Interviewer: The target is a BTB domain-containing protein from Dothideomycetes.

Target sequence: MGSEMGERPLNELLSRDMVDIYVGSDNTRWVLHEKLLCYRSKFFRSIFRPKPNGKKEQYYGLPDEDDEPFKMFVGWLYSERIPTPRSEDELSPLLDLYLMGEKWEIKKLIVEALDAVRIFYLETDSWPSLRRVQYIYANTEVESPMRQLLVSCAARMLVTGEGIPDHWQKALKSNGELAVDLIMCVQKWKVQPDAIPEPRKDSVMPIMKEAQQQGLKVDEDEDDEDNKLDWGEGLTYNQNQSQAGGDE

Starting minibinder: SEEEKKQFRKAAIENAEMLINDYLPDKKEELEKRLEKIAKTGDIEALKKLNKILNKEVKRRKGLRR

Modelled complex:
């Protein structure tokens, strides 16, 4: 199988053997070259190979796919070109094309769509939004290359930013898998231990100061009126003992 | 052609069954009865309407939208 996944010239794959694919809610009919489709896709190869009883499928349905992403898939199948996204909105069909690559086991499409997404973020100097990350998590498994790419990008964005945006904080509180994956990305950076603060060696007083500024209430301090020595300064008791090395 | 209409009808019925089995098993008996009724009539337009209804419900269940 691996050797059959090499690059065969298109003229060997465009025989007159055709299959029909019925796509989406309108059952849009596509007539596609069987050898080309099966050469690229293990999924379609298993569907259209002759069965032991000699029967062979001549069509297949994809009722849960949308027409527009499938148009892009057909375009890629015959040209091996993916349109370059010109804006973030154009990532939606590109991500759907990527997911088709995963669903139909098309390695070349997976690699090319993954790289196109990477290049988009690089060239636009931008980062995946939470919506894009959540979409990919909902439609992939833990081993997915796109999940890894987007989470790695998000990890860099969140660590190098001025703080974690509120919508990301909320998402991380409700999605432990995403939170763990982000930490695992940071761990792979292999930051030198000396570059990381060592809080066990630090004074605890900055921690206490920060907590008190944020509302931690701690009774009893030198400035507390209830803790004054000589509460009974009005009480004559201690006046006889003014030396009391410290009234209270 | 009549052959193409036959294949379309058969494929549309099979597509509806895929959606029911894969995404709507909780409503399987109800939906298969509706599909069987429509399939007996040979009414392609009724079949297309059912497929659109099924597809809308499946999209609602699939989660996040883009």
């Amino acid at each position: 199988m691996g050797s059959e996944m090499g690059e065969r010239p298109l003229n060997e794959l465009l025989s007159r053997d055709m299959v029909d694919i019925y796509v989406g809610s309108d059952n849009t009919r596509w007539v596609l070259h069987e050898k080309l489709l099966c050469y690229r896709s293990k999924f379609f190869r298993s569907i259209f190979r002759p069965k032991p009883n000699g029967k062979k499928e001549q069509y297949y349905g994809l009722p849960d796919e949308d027409d527009e992403p499938f148009k892009m898939f057909v375009g890629w199948l015959y040209s091996e070109r993916i349109p370059t996204p010109r804006s973030e909105d154009e990532l939606s069909p590109l991500l759907d094309l990527y997911l088709m690559g995963e669903k139909w086991e098309i390695k070349k499409l997976i690699v090319e769509a993954l790289d196109a997404v990477r290049i988009f973020y690089l060239e636009t100097d931008s980062w995946p939004s939470l919506r894009r990350v959540q979409y990919i998590y909902a439609n992939t498994e833990v081993e997915s290359p796109m999940r890894q790419l987007l989470v790695s990008c998000a990890a860099r964005m969140l660590v190098t930013g001025e703080g974690i945006p509120d919508h990301w904080q909320k998402a991380l509180k409700s999605n432990g898998e995403l939170a763990v994956d982000l930490i695992m990305c940071v761990q792979k950076w292999k930051v030198q231990p000396d570059a990381i603060p060592e809080p066990r060696k630090d004074s605890v007083m900055p921690i206490m100061k920060e907590a008190q500024q944020q509302g931690l209430k701690v009774d009893e301090d030198e400035d507390d009126e209830d803790n004054k020595l000589d509460w009974g300064e009005g009480l004559t008791y201690n006046q006889n003992q003014s030396q009391a090395g410290g009234d209270e | 052609s009549e052959e193409e209409k036959k294949q379309f009808r058969k494929a549309a019925i099979e597509n509806a069954e895929m959606l029911i089995n894969d995404y709507l098993p909780d409503k399987k008996e109800e939906l298969e009865k509706r599909l069987e009724k429509i399939a007996k009539t040979g009414d392609i337009e009724a079949l297309k309407k059912l497929n659109k209804i099924l597809n809308k419900e499946v999209k609602r269940r699939k989660g996040l939208r883009r």

Designer: All structures and binding effects here are a model's predictions, with no laboratory measurement behind them.

Interviewer: Does arginine in place of the binder's Lys10 improve affinity?

Designer: No, predicted affinity is steady, so the starting design remains the parent. Lysine rests against the target's Tyr59, while arginine only grazes it, suggesting this contact matters little.

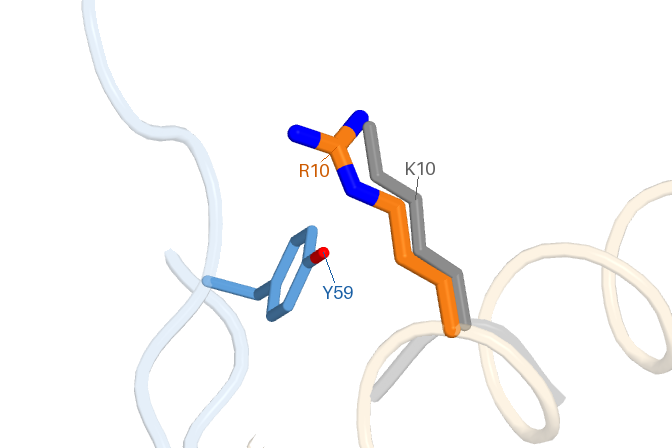
Arginine replacing Lys10 near target Tyr59, with the old side chain gray, the new one orange and target residues blue. Here and below, any dashes link polar atoms that lie close in one sampled model; the text goes by what most predictions agree on, which may be fewer bonds.

Interviewer: Compared with the parent, is binding better with serine in place of Gln7 and valines in place of Leu64 and Arg66?

Designer: No, predicted binding declines sharply, and no reliable pose emerges. In the parent, Gln7 hydrogen-bonds to the target's Asp20 and Tyr22, Arg66 leans on target Tyr135, and Leu64 has no lasting contact. Serine may be too short for those bonds, but the three mutations can't be separated.

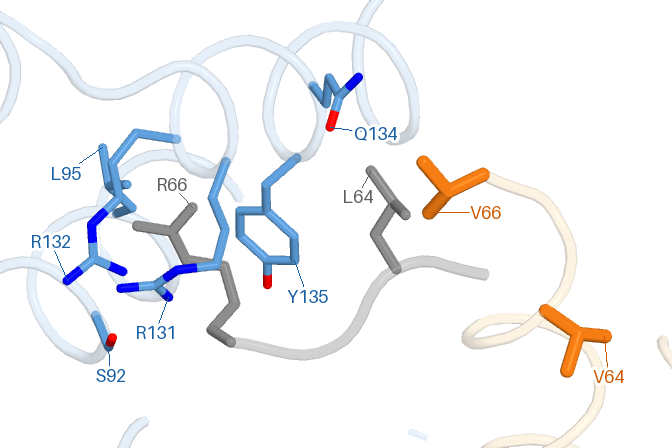
Valines replacing Leu64 and Arg66, overlaid on the parent's pose near target Arg131, Arg132 and Tyr135.

Interviewer: What's the outcome of asparagine in place of Lys62?

Designer: A large predicted reduction, with no dependable pose. This third-helix lysine only brushes the target's Asp64. Its charge may suit that acidic loop, but so faint a contact doesn't explain the loss.

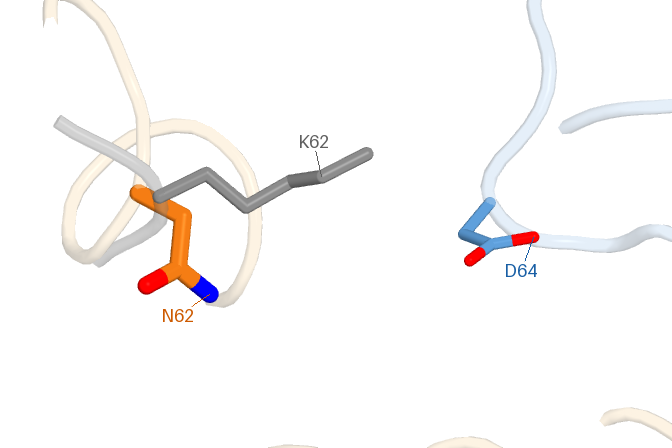
Asparagine replacing Lys62, overlaid on the parent's pose near target Asp64.

Interviewer: Does glutamate in place of Gln7 weaken or strengthen binding?

Designer: It weakens predicted binding greatly, leaving the pose uncertain. From the first helix, Gln7 lies against the target's Tyr22 and Tyr59 and bonds to Asp20 and Tyr22. Glutamate has nearly the same shape but lacks the amide's hydrogen-bond donor, and its charge probably repels Asp20.

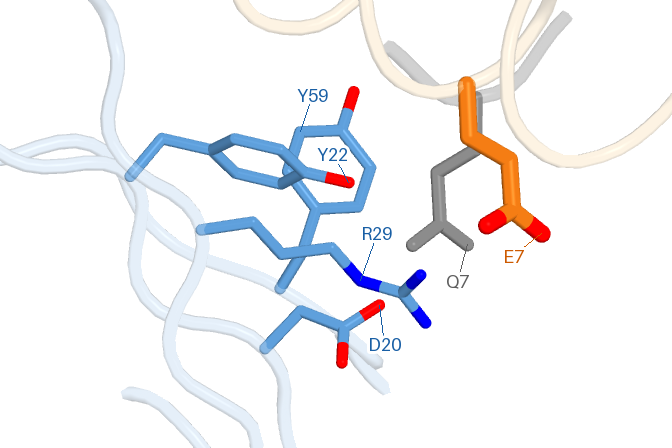
Glutamate replacing Gln7 among target Asp20, Tyr22, Arg29 and Tyr59.

Interviewer: What happens to the grip with tryptophan in place of Lys10, phenylalanine in place of Asn15 and serine in place of Leu19?

Designer: The modelled grip is far weaker, with no trustworthy pose. The parent's Asn15 hydrogen-bonds to target Asn27, Leu19 covers target Pro63 and Asp64, and Lys10 meets target Tyr59. Added bulk, a lost bond or a smaller hydrophobic surface could each contribute.

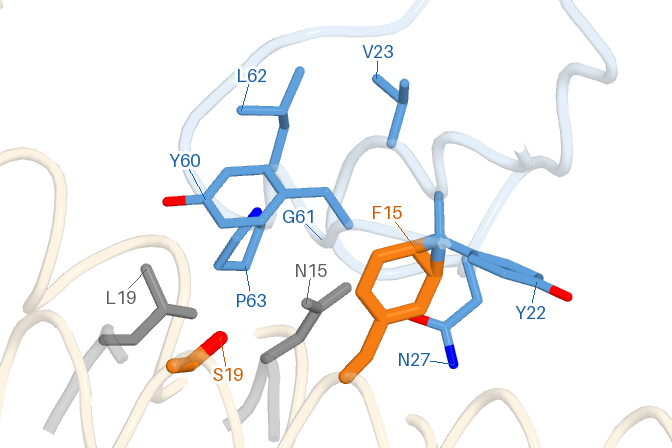
Phenylalanine replacing Asn15 and serine replacing Leu19 near target Asn27, Gly61 and Pro63.

Interviewer: Does serine in place of Lys52 improve affinity?

Designer: No, predicted affinity drops. This third-helix lysine touches the target's Ser25 and forms a salt bridge with Asp26, whereas serine scarcely reaches Ser25. Losing the charge pair probably outweighs the packing that binder Glu4 gains against target Arg29.

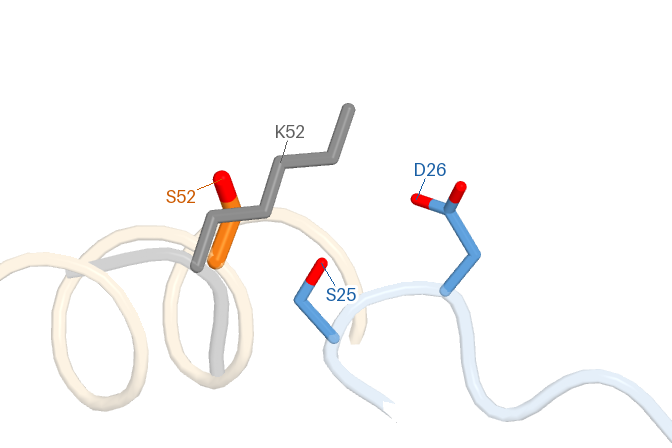
Serine replacing Lys52 beside target Ser25 and Asp26.

Interviewer: Does the parent gain from threonine in place of Met18, aspartate in place of Asn51 and histidine in place of Arg66?

Designer: No, computed binding declines steeply, without a credible pose. In the parent, Met18 lies on the target's Tyr60 and Pro63, Asn51 skims its Ser25 and Asn27, and Arg66 touches its Tyr135. No single mutation can be blamed.

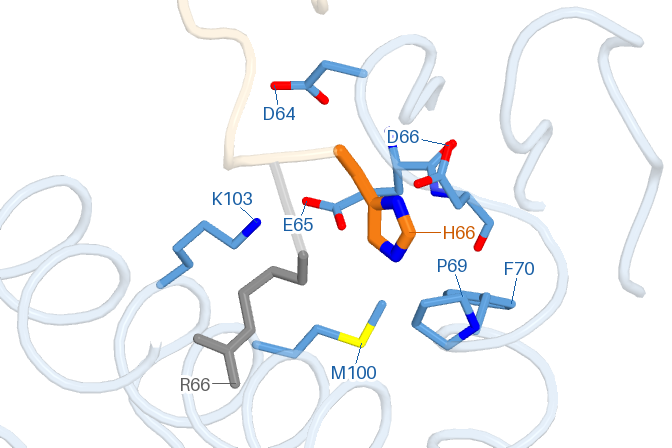
Histidine replacing Arg66, overlaid on the parent's pose near target Asp64, Glu65 and Asp66.

Interviewer: What's the outcome of lysine in place of Glu4?

Designer: A predicted reduction. Glutamate forms a salt bridge with the target's Arg29. Lysine pairs with target Asp20 instead, but sits against the like-charged Arg29, and binder Met18 loses contact with target Tyr60. The new bridge apparently doesn't compensate.

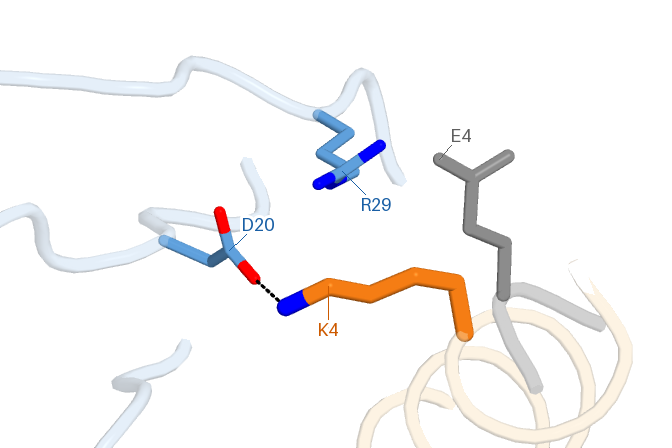
Lysine replacing Glu4 near target Asp20 and Arg29.

Interviewer: Does glutamate in place of Ala12 weaken or strengthen binding?

Designer: It weakens predicted binding severely, and the pose is unresolved. Alanine only just reaches the target's Asn27, so existing contacts explain little. Glutamate may crowd that loop or repel its Asp26.

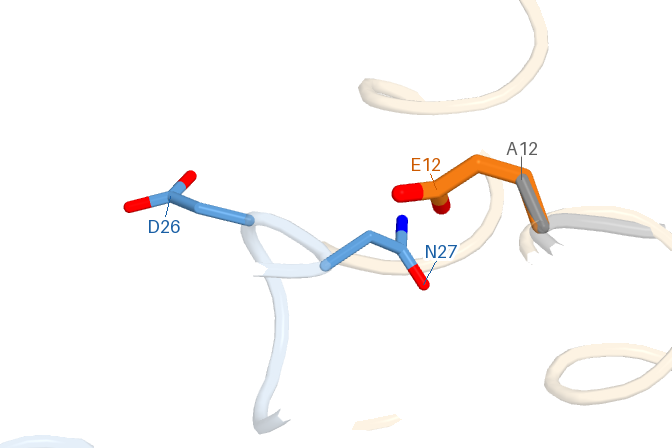
Glutamate replacing Ala12, overlaid on the parent's pose near target Asp26 and Asn27.

Interviewer: How does the grip change with lysine in place of Met18, tyrosine in place of Asn55 and isoleucine in place of Leu64?

Designer: The modelled grip strengthens, and this becomes the parent. Lys18 gives up target Tyr60 but keeps Pro63 and hydrogen-bonds to the Gly61 backbone. Tyr55 trades asparagine's bond to the target's Pro63 backbone for one to Asp66, and its ring covers Gly24 as well as Ser25. Ile64, in the binder's tail, reaches target Tyr135, and binder Glu4 adds packing against target Arg29. The credit belongs to the set.

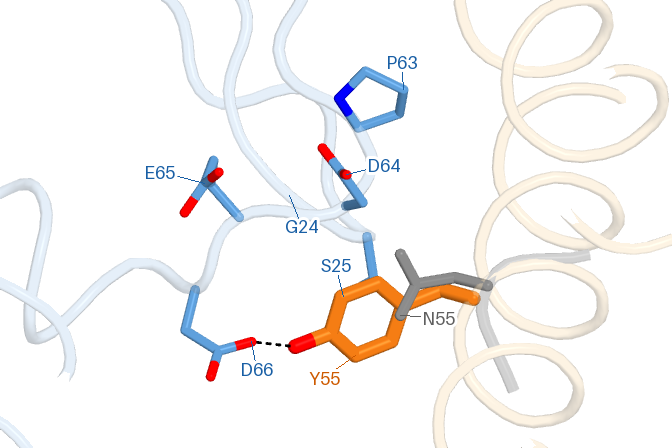
Tyrosine replacing Asn55 near target Gly24, Ser25, Pro63 and Asp66.

Interviewer: Does leucine in place of Asn15 improve affinity?

Designer: No, predicted affinity plunges, with no settled pose. Asparagine nestles against the target's Gly61 and Pro63 while bonding to Asn27. Leucine is similar in size but cannot make that hydrogen bond, which suggests the polar group matters.

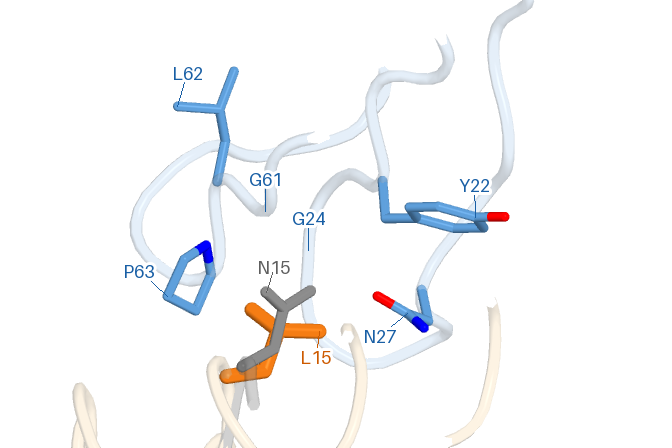
Leucine replacing Asn15 among target Asn27, Gly61 and Pro63.

Interviewer: Against the parent, is binding better with tryptophan in place of Glu4, tyrosine in place of Phe8 and aspartate in place of Ala11?

Designer: No, predicted binding declines heavily, and no convincing pose remains. Tryptophan can't keep the salt bridge to target Arg29. The parent's Phe8 and Ala11 both press on target Tyr22, and Ala11 also on Tyr59, so a charge there may be costly. The individual effects are unknown.

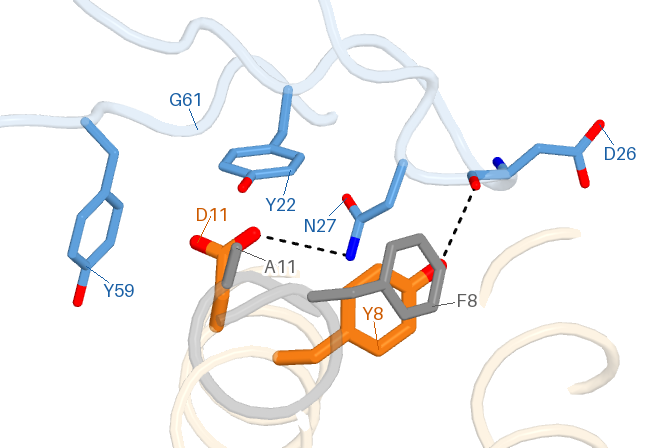
Aspartate replacing Ala11 and tyrosine replacing Phe8 near target Tyr22, Asn27 and Tyr59.

Interviewer: What's the outcome of histidine in place of Asn51?

Designer: A predicted improvement, making this the new parent. Asparagine hardly meets the target's Ser25 and Asn27, while histidine sits against both and hydrogen-bonds to Asn27. The larger polar ring seems to fill a gap, although binder Lys52 stops touching Ser25.

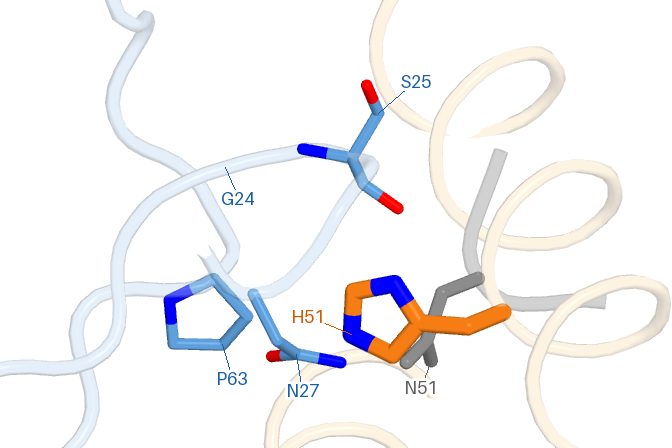
Histidine replacing Asn51 beside target Ser25 and Asn27.

Interviewer: Does leucine in place of Ile64 weaken or strengthen binding?

Designer: Neither; predicted binding is steady, and the parent keeps isoleucine. Leucine lets go of the target's Tyr135 and Ala138, while binder Arg66 gains a salt bridge to target Asp66. Those changes may offset each other. The reversal also suggests isoleucine wasn't the main source of the earlier gain.

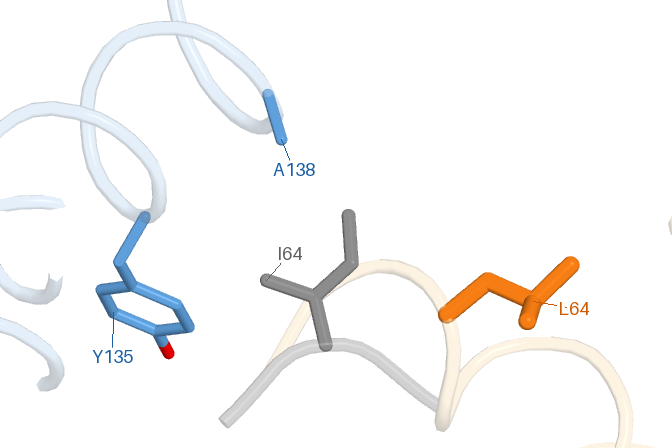
Leucine replacing Ile64 near target Tyr135 and Ala138.

Interviewer: Does phenylalanine in place of Lys52 tighten or loosen the grip?

Designer: The modelled grip loosens. The salt bridge to target Asp26 disappears, the ring finds no stable contact, and binder Gln7 loses its packing on target Tyr22. Serine also fared worse here, pointing to charge rather than bulk as what counts.

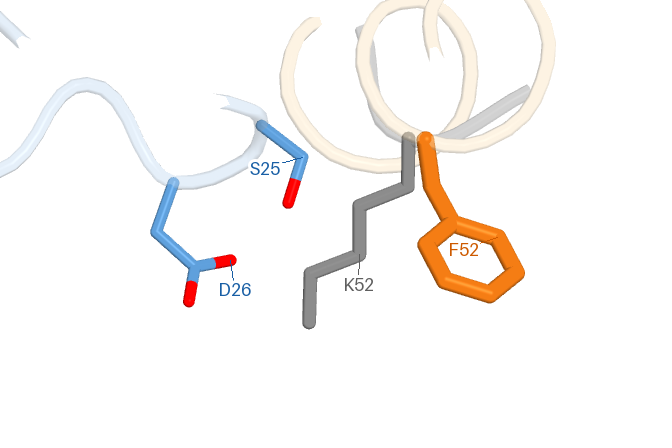
Phenylalanine replacing Lys52 near target Ser25 and Asp26.

Interviewer: Does glutamine in place of Asn15 improve affinity?

Designer: No, predicted affinity drops sharply. Glutamine touches the target's Asn27, Gly61 and Pro63 but loses the hydrogen bond to Asn27. Binder Gln7 and Phe8 lose packing on target Tyr22, and Gln7 on Tyr59 too, despite gains elsewhere, including a salt bridge from binder Lys62 to target Asp64. Taken with leucine, this suggests the site needs both an amide and asparagine's short reach.

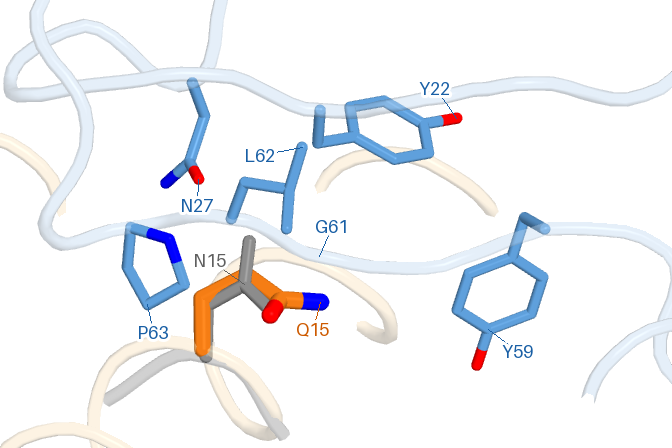
Glutamine replacing Asn15 among target Tyr22, Asn27, Gly61 and Pro63.

Interviewer: Which design is best overall?

Designer: The one carrying Lys18, His51, Tyr55 and Ile64. It has a confidently modelled interface and is predicted to bind far better than the starting design.

Its sequence: SEEEKKQFRKAAIENAEKLINDYLPDKKEELEKRLEKIAKTGDIEALKKLHKILYKEVKRRKGIRR

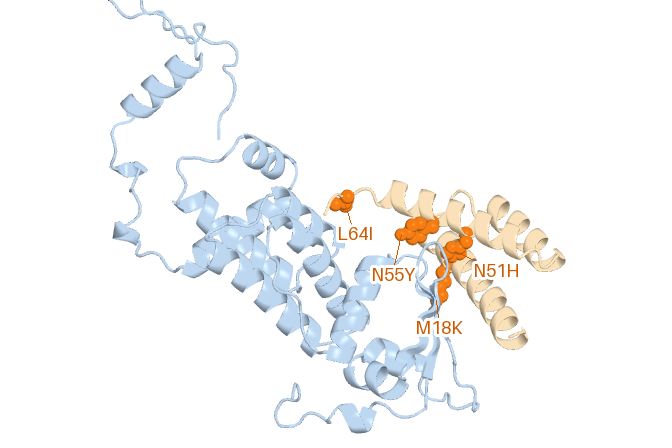
The final complex, with the target pale blue, the binder pale orange and side chains that differ from the start as orange spheres.

Interviewer: What does this target want from a binder?

Designer: On the first helix, the predictions favor neutral amides at Gln7, for the target's Asp20 and Tyr22, and at Asn15, for its Asn27. They also favor an acid at position 4, facing target Arg29. Binder Phe8, Ala11 and Leu19 supply nonpolar packing, though none is tested alone.

On the third helix, they favor histidine at 51 and a positive charge at 52, against the target's loop from Ser25 to Asn27. Binder Lys18 and Tyr55 add hydrogen bonds but are supported only in combination, and Lys62 is worth keeping for unclear reasons. Positions 10 and 64 tolerate conservative swaps.

The predictions argue against glutamate at binder position 7 or 12, reversing the charge at 4, removing it at 52, and making Asn15 either longer or nonpolar.